# Side-chain chemistry of a minibinder against an FHA domain

A surface that mixes charged, polar and nonpolar groups poses a double problem: a binder must cover the nonpolar parts while finding partners for the polar groups it removes from water. The site on this FHA domain-containing protein from Lachnospiraceae is such a surface, formed by loops and adjoining strands.

Target sequence: MEKNLNEWRCRAEVEIPPRKQSGFQEEILIREEILPLNKKNHWTGKAYVIRMRTDEKMEVKKSPFIIGKSADVDYTIQGNPAISRRHAYIAEENGIYFLKDLNSLNHTFVDGKSIQSQEKLEDGKFFYLADEKFQFRID

Starting sequence of the 65-residue minibinder: QLSFATRRALIRREARRRGLDPEKDKEEIKEAARELLELFGGEPPFMFIYNQLVRYHREARAAAQ

This is the structural model for those sequences.
């Protein structure tokens, strides 16, 4: 399983990534949890952002994956002036995805609250850039 | 239901109609945001509507000076 070296942190706030914690996969199995952790192919799954108003589905191919109104971000959102040029990004580290706001004018929302730092994204999670609704999916 | 542009226009119109002071009338603006959220069918987030109302009230008061 190759891990992407792209960090989930934004460049301006880059921190040295922590050393890979060896305990996640092995310790879960050693702790004898009654879960058939067969490593279901989620390591090979692809992540997507779905724009709910249009059903547009965009694969998350980079970390950070920048979403905004500008033509030179990774996912350009047309037709909504409330979205900032560089509004938010999705980052990935070790199969875990995070959402972070890029100091947008109209904020990024998860579960009705504007995110303050970063928010973990799981399959099926809804989020808003301004008033535009998106869903994160892992297939 | 209502288009995104229509919802934003209604938020702006409500702020001009009420003429509230966002520094003094915060509870009234919250009430207006709740009413608009209900009219819109539960979206977008309440805080988005509230923040837009605050912004539009400030704009209206600045224009009146």
């Amino acid at each position: 399983m190759e891990k992407n070296l792209n960090e989930w942190r934004c460049r301006a706030e880059v921190e040295i990534p922590p050393r890979k914690q060896s305990g996640f996969q092995e310790e879960i199995l050693i702790r004898e949890e009654i879960l058939p952790l067969n490593k279901k192919n989620h390591w090979t799954g692809k992540a997507y952002v779905i724009r709910m108003r249009t059903d547009e589905k965009m694969e998350v191919k980079k970390s950070p994956f920048i979403i905004g109104k500008s033509a030179d971000v990774d996912y350009t959102i047309q037709g909504n002036p409330a979205i900032s040029r560089r509004h938010a990004y999705i980052a990935e580290e070790n199969g875990i995805y995070f959402l972070k706001d890029l100091n947008s004018l109209n904020h990024t929302f998860v579960d009705g609250k504007s995110i303050q730092s970063q928010e973990k994204l799981e399959d099926g999670k809804f989020f808003y850039l301004a008033d535009e609704k998106f869903q994160f999916r892992i297939d | 239901q209502l288009s995104f542009a229509t919802r934003r226009a209604l938020i702006r119109r409500e702020a001009r109609r009420r003429g509230l002071d966002p520094e003094k009338d915060k509870e009234e603006i919250k009430e207006a945001a709740r009413e608009l959220l209900e009219l819109f069918g539960g979206e977008p987030p309440f805080m988005f509507i509230y923040n837009q109302l605050v912004r539009y009230h400030r704009e209206a008061r600045a224009a009146a000076q």

All complexes described here are models, and the binding outcomes are predicted from them rather than measured. Each design is made from, and compared with, the best one so far, called the baseline. Edits always refer to binder residues.

## Helix 1, the loop and helix 3

Design 1 combines R8H in helix 1 with E43Y in the loop before helix 3. R8 hydrogen-bonds to target N80, rests against P81 and forms a salt bridge with D131, while binder E43 hydrogen-bonds to target Y128 and pairs with K133. Calculations indicate that the edits strongly disfavor complex formation. H8 only grazes target A82 and D131, and Y43 lies against target Y128 and K133. Losing the salt bridges may be the cost.

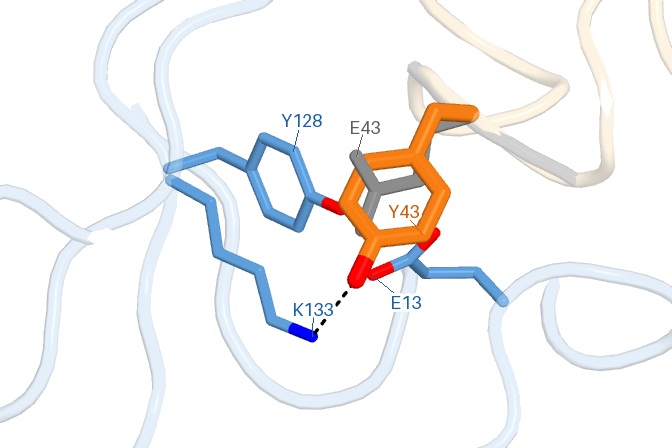
E43Y is shown near target Y128 and K133, with the old side chain (gray) overlaid on the pose of the new one (orange) and target residues in blue. Dashes in these pictures mark polar contacts in a single prediction; the text counts only contacts that most of the models share.

Design 2 carries R7K and F48L. R7 brushes target D131, while F48, in helix 3, sits among target A82, N106, F109, A130 and D131. The pair is likely a large setback. No reliable binding pose emerges, possibly because leucine cannot fill the space of the aromatic ring.

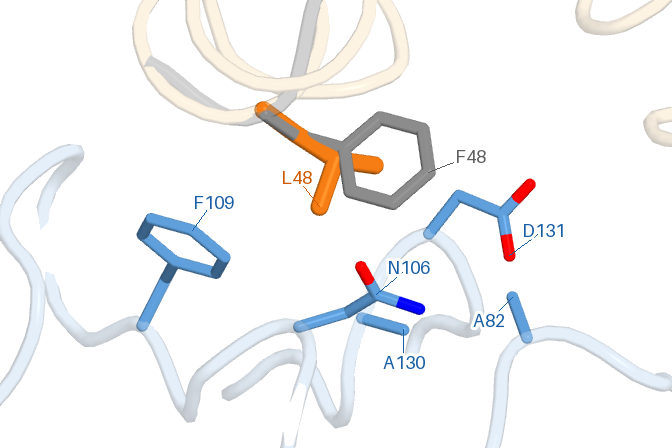
F48L is overlaid on the baseline pose among target A82, N106, F109, A130 and D131.

Design 3 introduces R7N and P44N, replacing an arginine that skims target D131 and a loop proline that rests against it. The predicted outcome for target engagement is a heavy loss. The binder's placement becomes uncertain. Proline restricts the backbone, so its removal may loosen the loop.

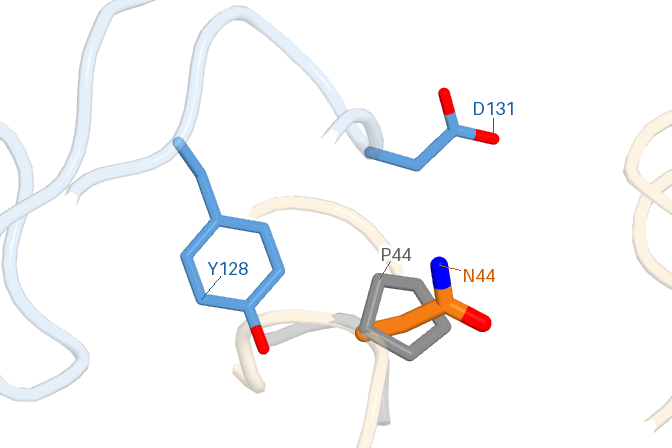
P44N appears beside target Y128 and D131.

Design 4 pairs R8Y with F48M, changing the residues that meet target N80, P81 and D131 and the patch around target F109. This binder is expected to bind far more weakly than the baseline. It cannot be placed with confidence, perhaps because a charge pair and a rigid ring disappear together.

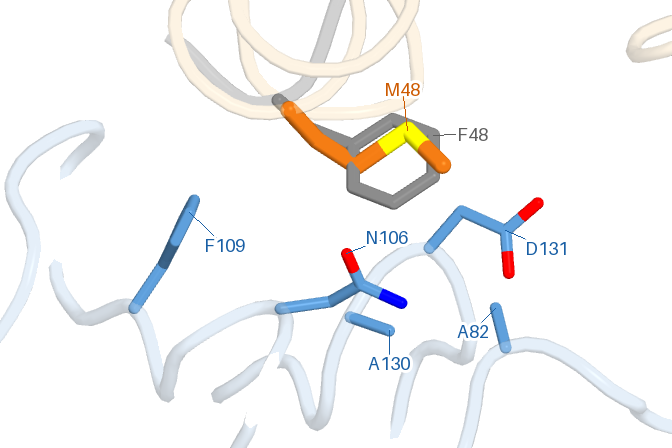
F48M is drawn with target A82, N106, F109, A130 and D131.

Design 5 contains F4E and A63E. F4, in helix 1, lies against target R53, N80, D131 and E132, whereas A63, in helix 3, has no persistent target contact. The prediction is reduced binding. E4 gains a salt bridge to target R53 and still touches D131, but sits near the like charge of E132; binder E63 remains unengaged. Repulsion and lost ring packing plausibly outweigh the new bridge.

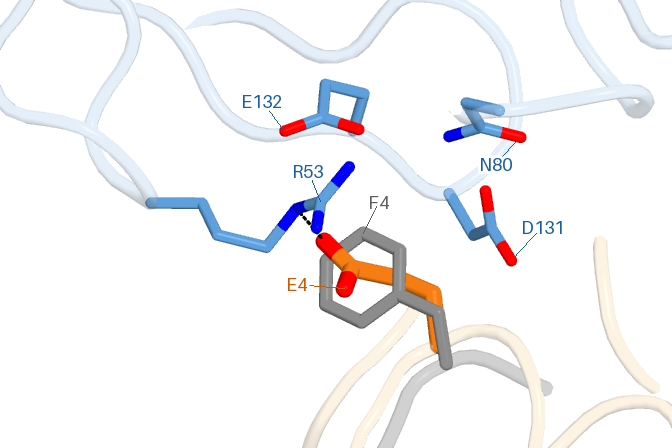
F4E is shown with target R53, N80, D131 and E132.

Design 6 makes the edits F4M and E43A, replacing the ring beside target R53 and the carboxylate that engages target Y128 and K133. It is probably a much worse binder. The model gives no dependable pose, although alanine clearly cannot supply glutamate's polar bonds.

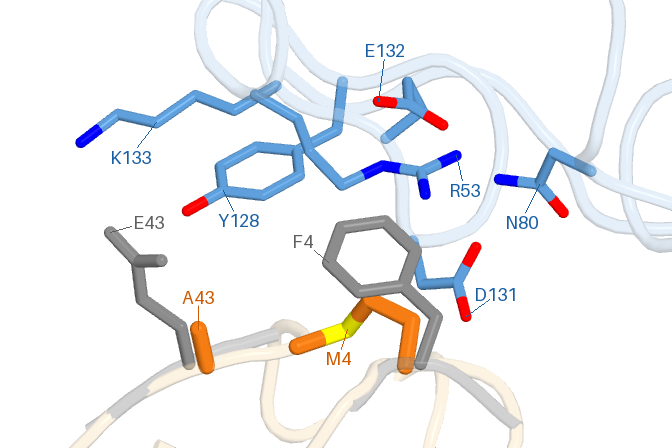
F4M and E43A are overlaid on the baseline pose near target R53, Y128, E132 and K133.

Design 7 alters the same contacts through F4Y and E43K. By calculation, complex formation is strongly disfavored. The bound arrangement is unresolved, but a lysine at position 43 could repel target K133 where glutamate attracts it.

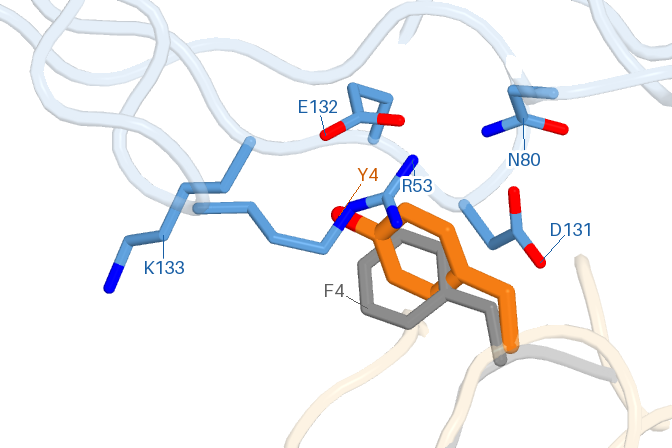
F4Y is superimposed on the baseline pose beside target R53, N80, D131 and E132.

## Helix 1 beside target R53 and D131

Design 8 combines F4Y and R8H. In the baseline, F4 touches target R53, N80, D131 and E132, and R8 engages target N80, P81 and D131. The combination is likely a large improvement, and it becomes the baseline.

Y4 keeps the ring's packing and adds hydrogen bonds to target R53 and E132. H8 settles against target P81 and A82 and hydrogen-bonds to D131. Elsewhere, the binder's L2 backbone gains a hydrogen bond to target R53, and binder R7 gains a salt bridge to target D131. The compact histidine may let helix 1 seat better. Each edit has previously fared poorly alongside a replacement of E43, which suggests that this glutamate matters, or that the two edits help each other.

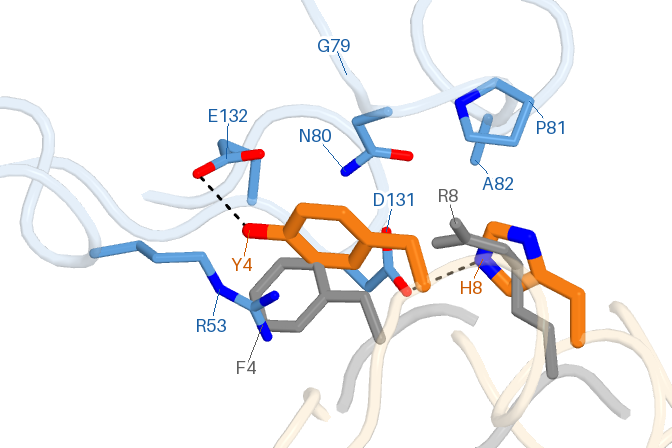
F4Y and R8H are shown with target R53, N80, P81, A82, D131 and E132.

Design 9 applies Y4F and R55N. The Y4 side chain hydrogen-bonds to target R53 and E132, while R55, in helix 3, only just reaches target L105 and N106. The predicted outcome for engagement is an improvement, and this design becomes the baseline, carrying H8 forward.

F4 retains the packing without the hydrogen bonds, N55 makes no lasting contact, and binder R7 gains a hydrogen bond to the backbone of target D131. The tyrosine hydroxyl thus appears dispensable, but the contacts do not reveal which edit produces the gain.

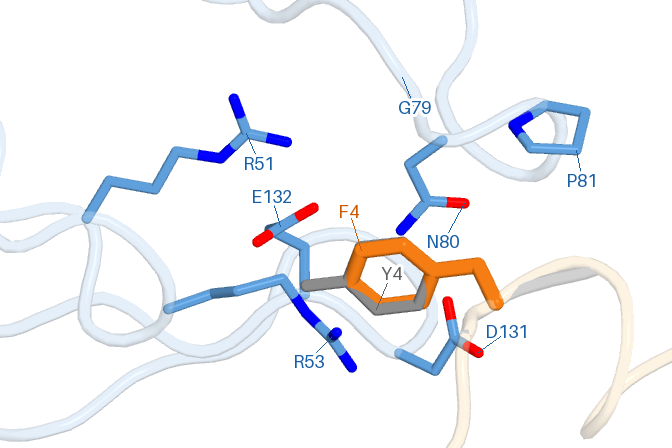
Y4F is drawn near target R53, N80, D131 and E132, with the old binder overlaid on the new pose.

Design 10 carries F4I and R7K. F4 spans target R53, N80, D131 and E132, and R7 now holds both the backbone and side chain of target D131, despite the nearby positive charge of R53. This binder is computed to bind much more weakly than the baseline. I4 reaches only target R53 and N80, K7 has no stable partner, and the binder's L2 backbone bond is lost. A branched side chain and a simple amine seem poor substitutes for a flat ring and a guanidinium group.

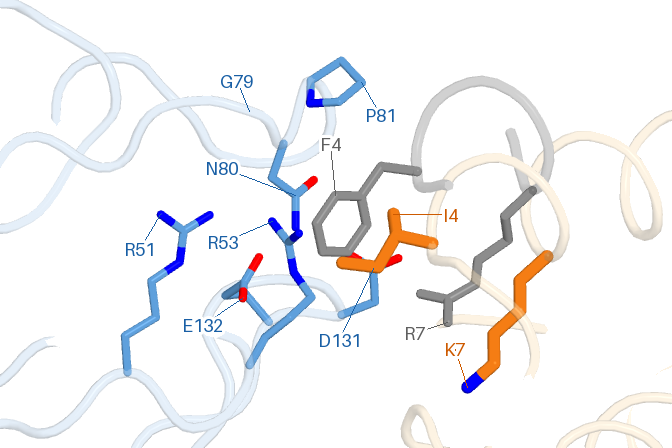
F4I and R7K appear with target R53, N80, D131 and E132.

Design 11 introduces H8R and M47A. H8 touches target P81 and hydrogen-bonds to D131, while M47, in helix 3, leans on target F109. The prediction is sharply reduced binding. R8 meets target P81 and forms a salt bridge with D131, and A47 still touches target F109, but binder L2 and R7 lose their bonds to the target. Arginine at position 8 may compete with R7 for the same aspartate, although the smaller side chain at position 47 could also contribute.

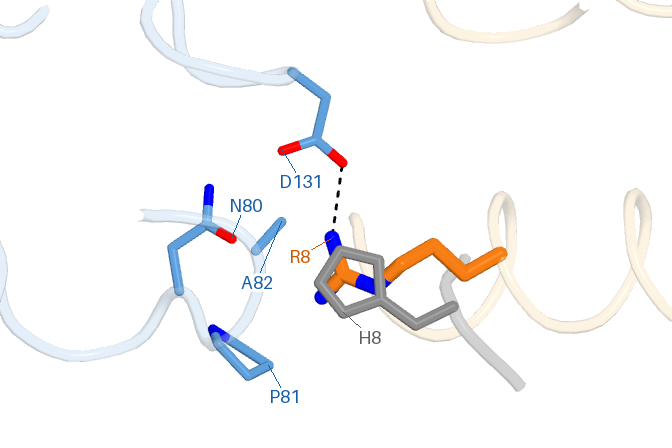
H8R is shown beside target N80, P81, A82 and D131.

## Helix 1 and the contacts around target F109 and Y128

Design 12 joins F4M with F48E, replacing the rings that lie against target R53 and F109, respectively. It is probably a far worse binder. No trustworthy pose is found. Glutamate at position 48 would bring negative charge to a partly nonpolar patch beside target D131, a likely mismatch.

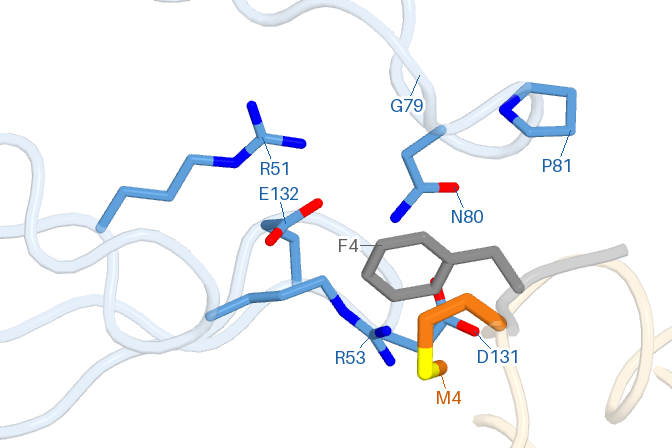
F4M is overlaid on the baseline pose near target R53, N80, D131 and E132.

Design 13 contains R7L and H8V, at positions that both hydrogen-bond to target D131. Calculations indicate that the edits greatly disfavor the complex. Its geometry is uncertain, but neither aliphatic side chain can hydrogen-bond, so the aspartate would presumably lose its polar partners.

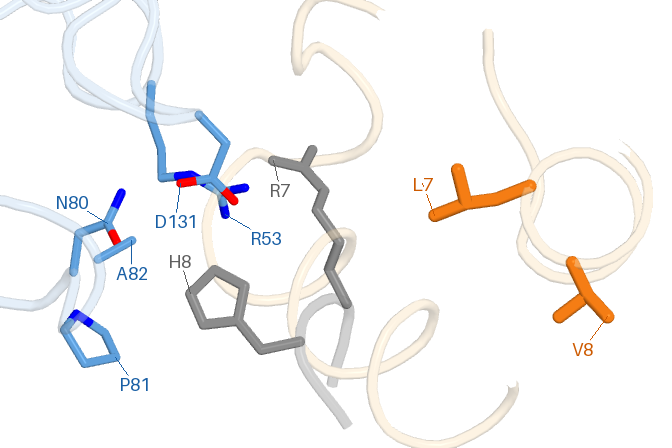
R7L and H8V are superimposed on the baseline pose near target R53, P81 and D131.

Design 14 makes the edits F4R and P45L. F4 adjoins target R53 and E132, and the loop residue P45 rests on target F109 and Y128. The pair is likely a major setback. The model settles on no clear pose. Arginine may repel target R53, and leucine may disturb the loop's fit against the aromatic rings.

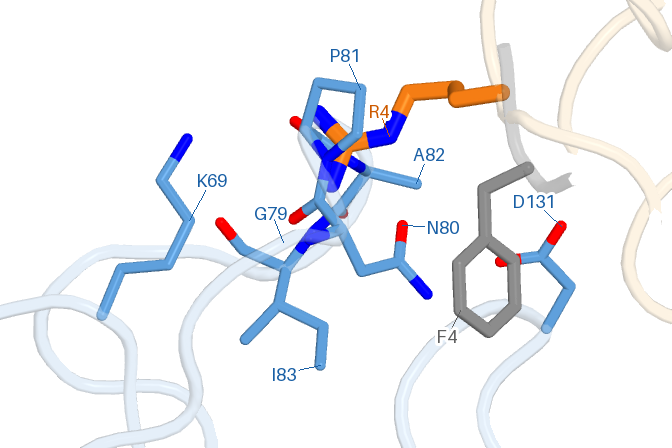
F4R is overlaid on the baseline pose near target N80, P81, A82 and D131.

Design 15 pairs H8Y with P44V. H8 contacts target P81 and D131, and P44 lies against target Y128 and D131. The modelled outcome for engagement is a large loss. The binder adopts a different pose, with Y8 against target H107 and F109 and V44 scarcely reaching target D131. Tyrosine may be too bulky for the histidine's site, consistent with design 4.

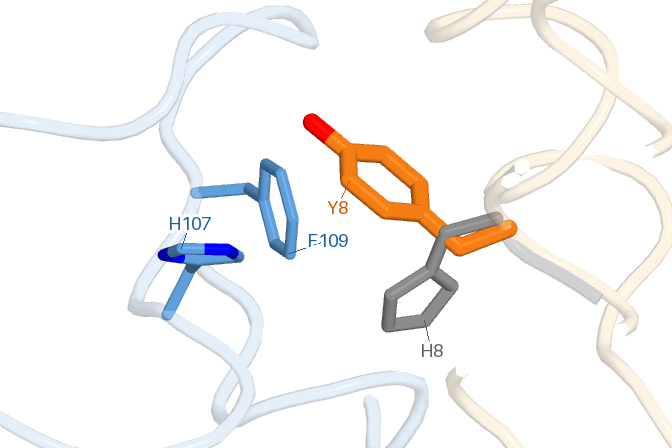
H8Y is drawn with target H107 and F109, with the old binder overlaid on the new pose.

Design 16 carries F4L and P44K, changing the ring beside target R53 and the proline beside target Y128. This binder is predicted to bind far more weakly than the baseline. Its contacts cannot be assigned reliably; poorer packing at position 4 and a more flexible loop are both plausible causes.

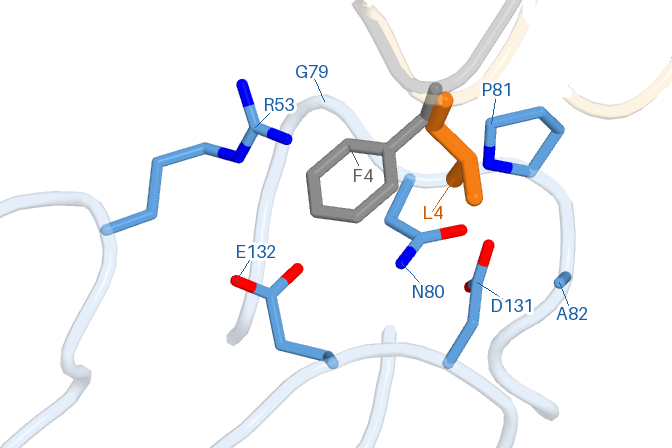
F4L is superimposed on the baseline pose near target R53, N80, D131 and E132.

Design 17 combines R34Y and P44E. R34, in helix 2, has no sustained target contact, whereas P44 meets target Y128 and D131. The prediction is greatly reduced binding. No convincing pose results. Glutamate might loosen the loop and repel target D131, although an effect of R34Y on the binder's fold cannot be excluded.

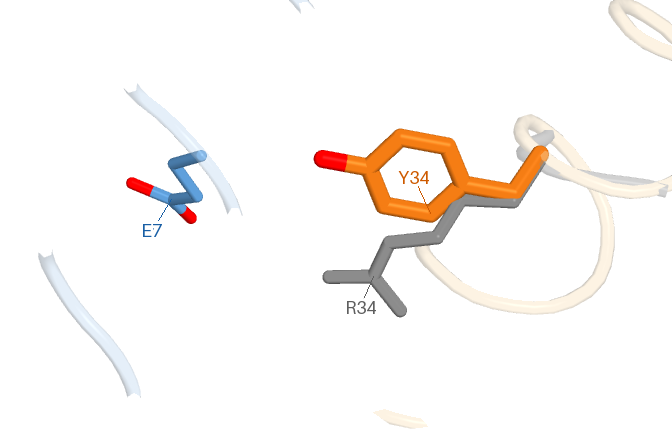
R34Y is overlaid on the baseline pose, with target E7 drawn.

## The whole interface

Design 9 is the best overall, with a confidently modelled interface and far better predicted binding than the start. Because position 4 returns to phenylalanine, its net edits are R8H and R55N.

Final sequence: QLSFATRHALIRREARRRGLDPEKDKEEIKEAARELLELFGGEPPFMFIYNQLVNYHREARAAAQ

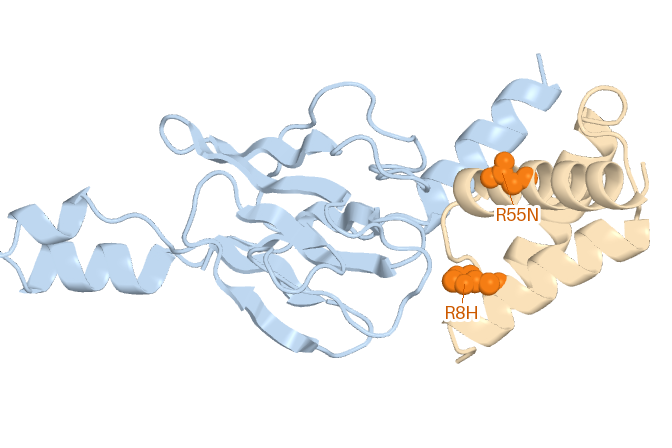
The final complex shows the target in pale blue and the binder in pale orange, with the side chains changed by R8H and R55N as orange spheres.

The predictions favor a binder that gives target D131 polar partners and surrounds them with close packing. In helix 1, this means an aromatic ring at position 4, arginine at 7 and histidine at 8, with the L2 backbone bonded to target R53. In the loop, they favor glutamate at 43 for target Y128 and K133, followed by prolines at 44 and 45. In helix 3, methionine at 47 and phenylalanine at 48 cover target F109, while position 55 appears to need no target contact.

Since the edits come in pairs, these individual preferences remain inferences. The predictions argue against nonaromatic residues at 4 or 48, removing the negative charge at 43, replacing the loop prolines, and giving up the hydrogen bonds from positions 7 and 8 to target D131.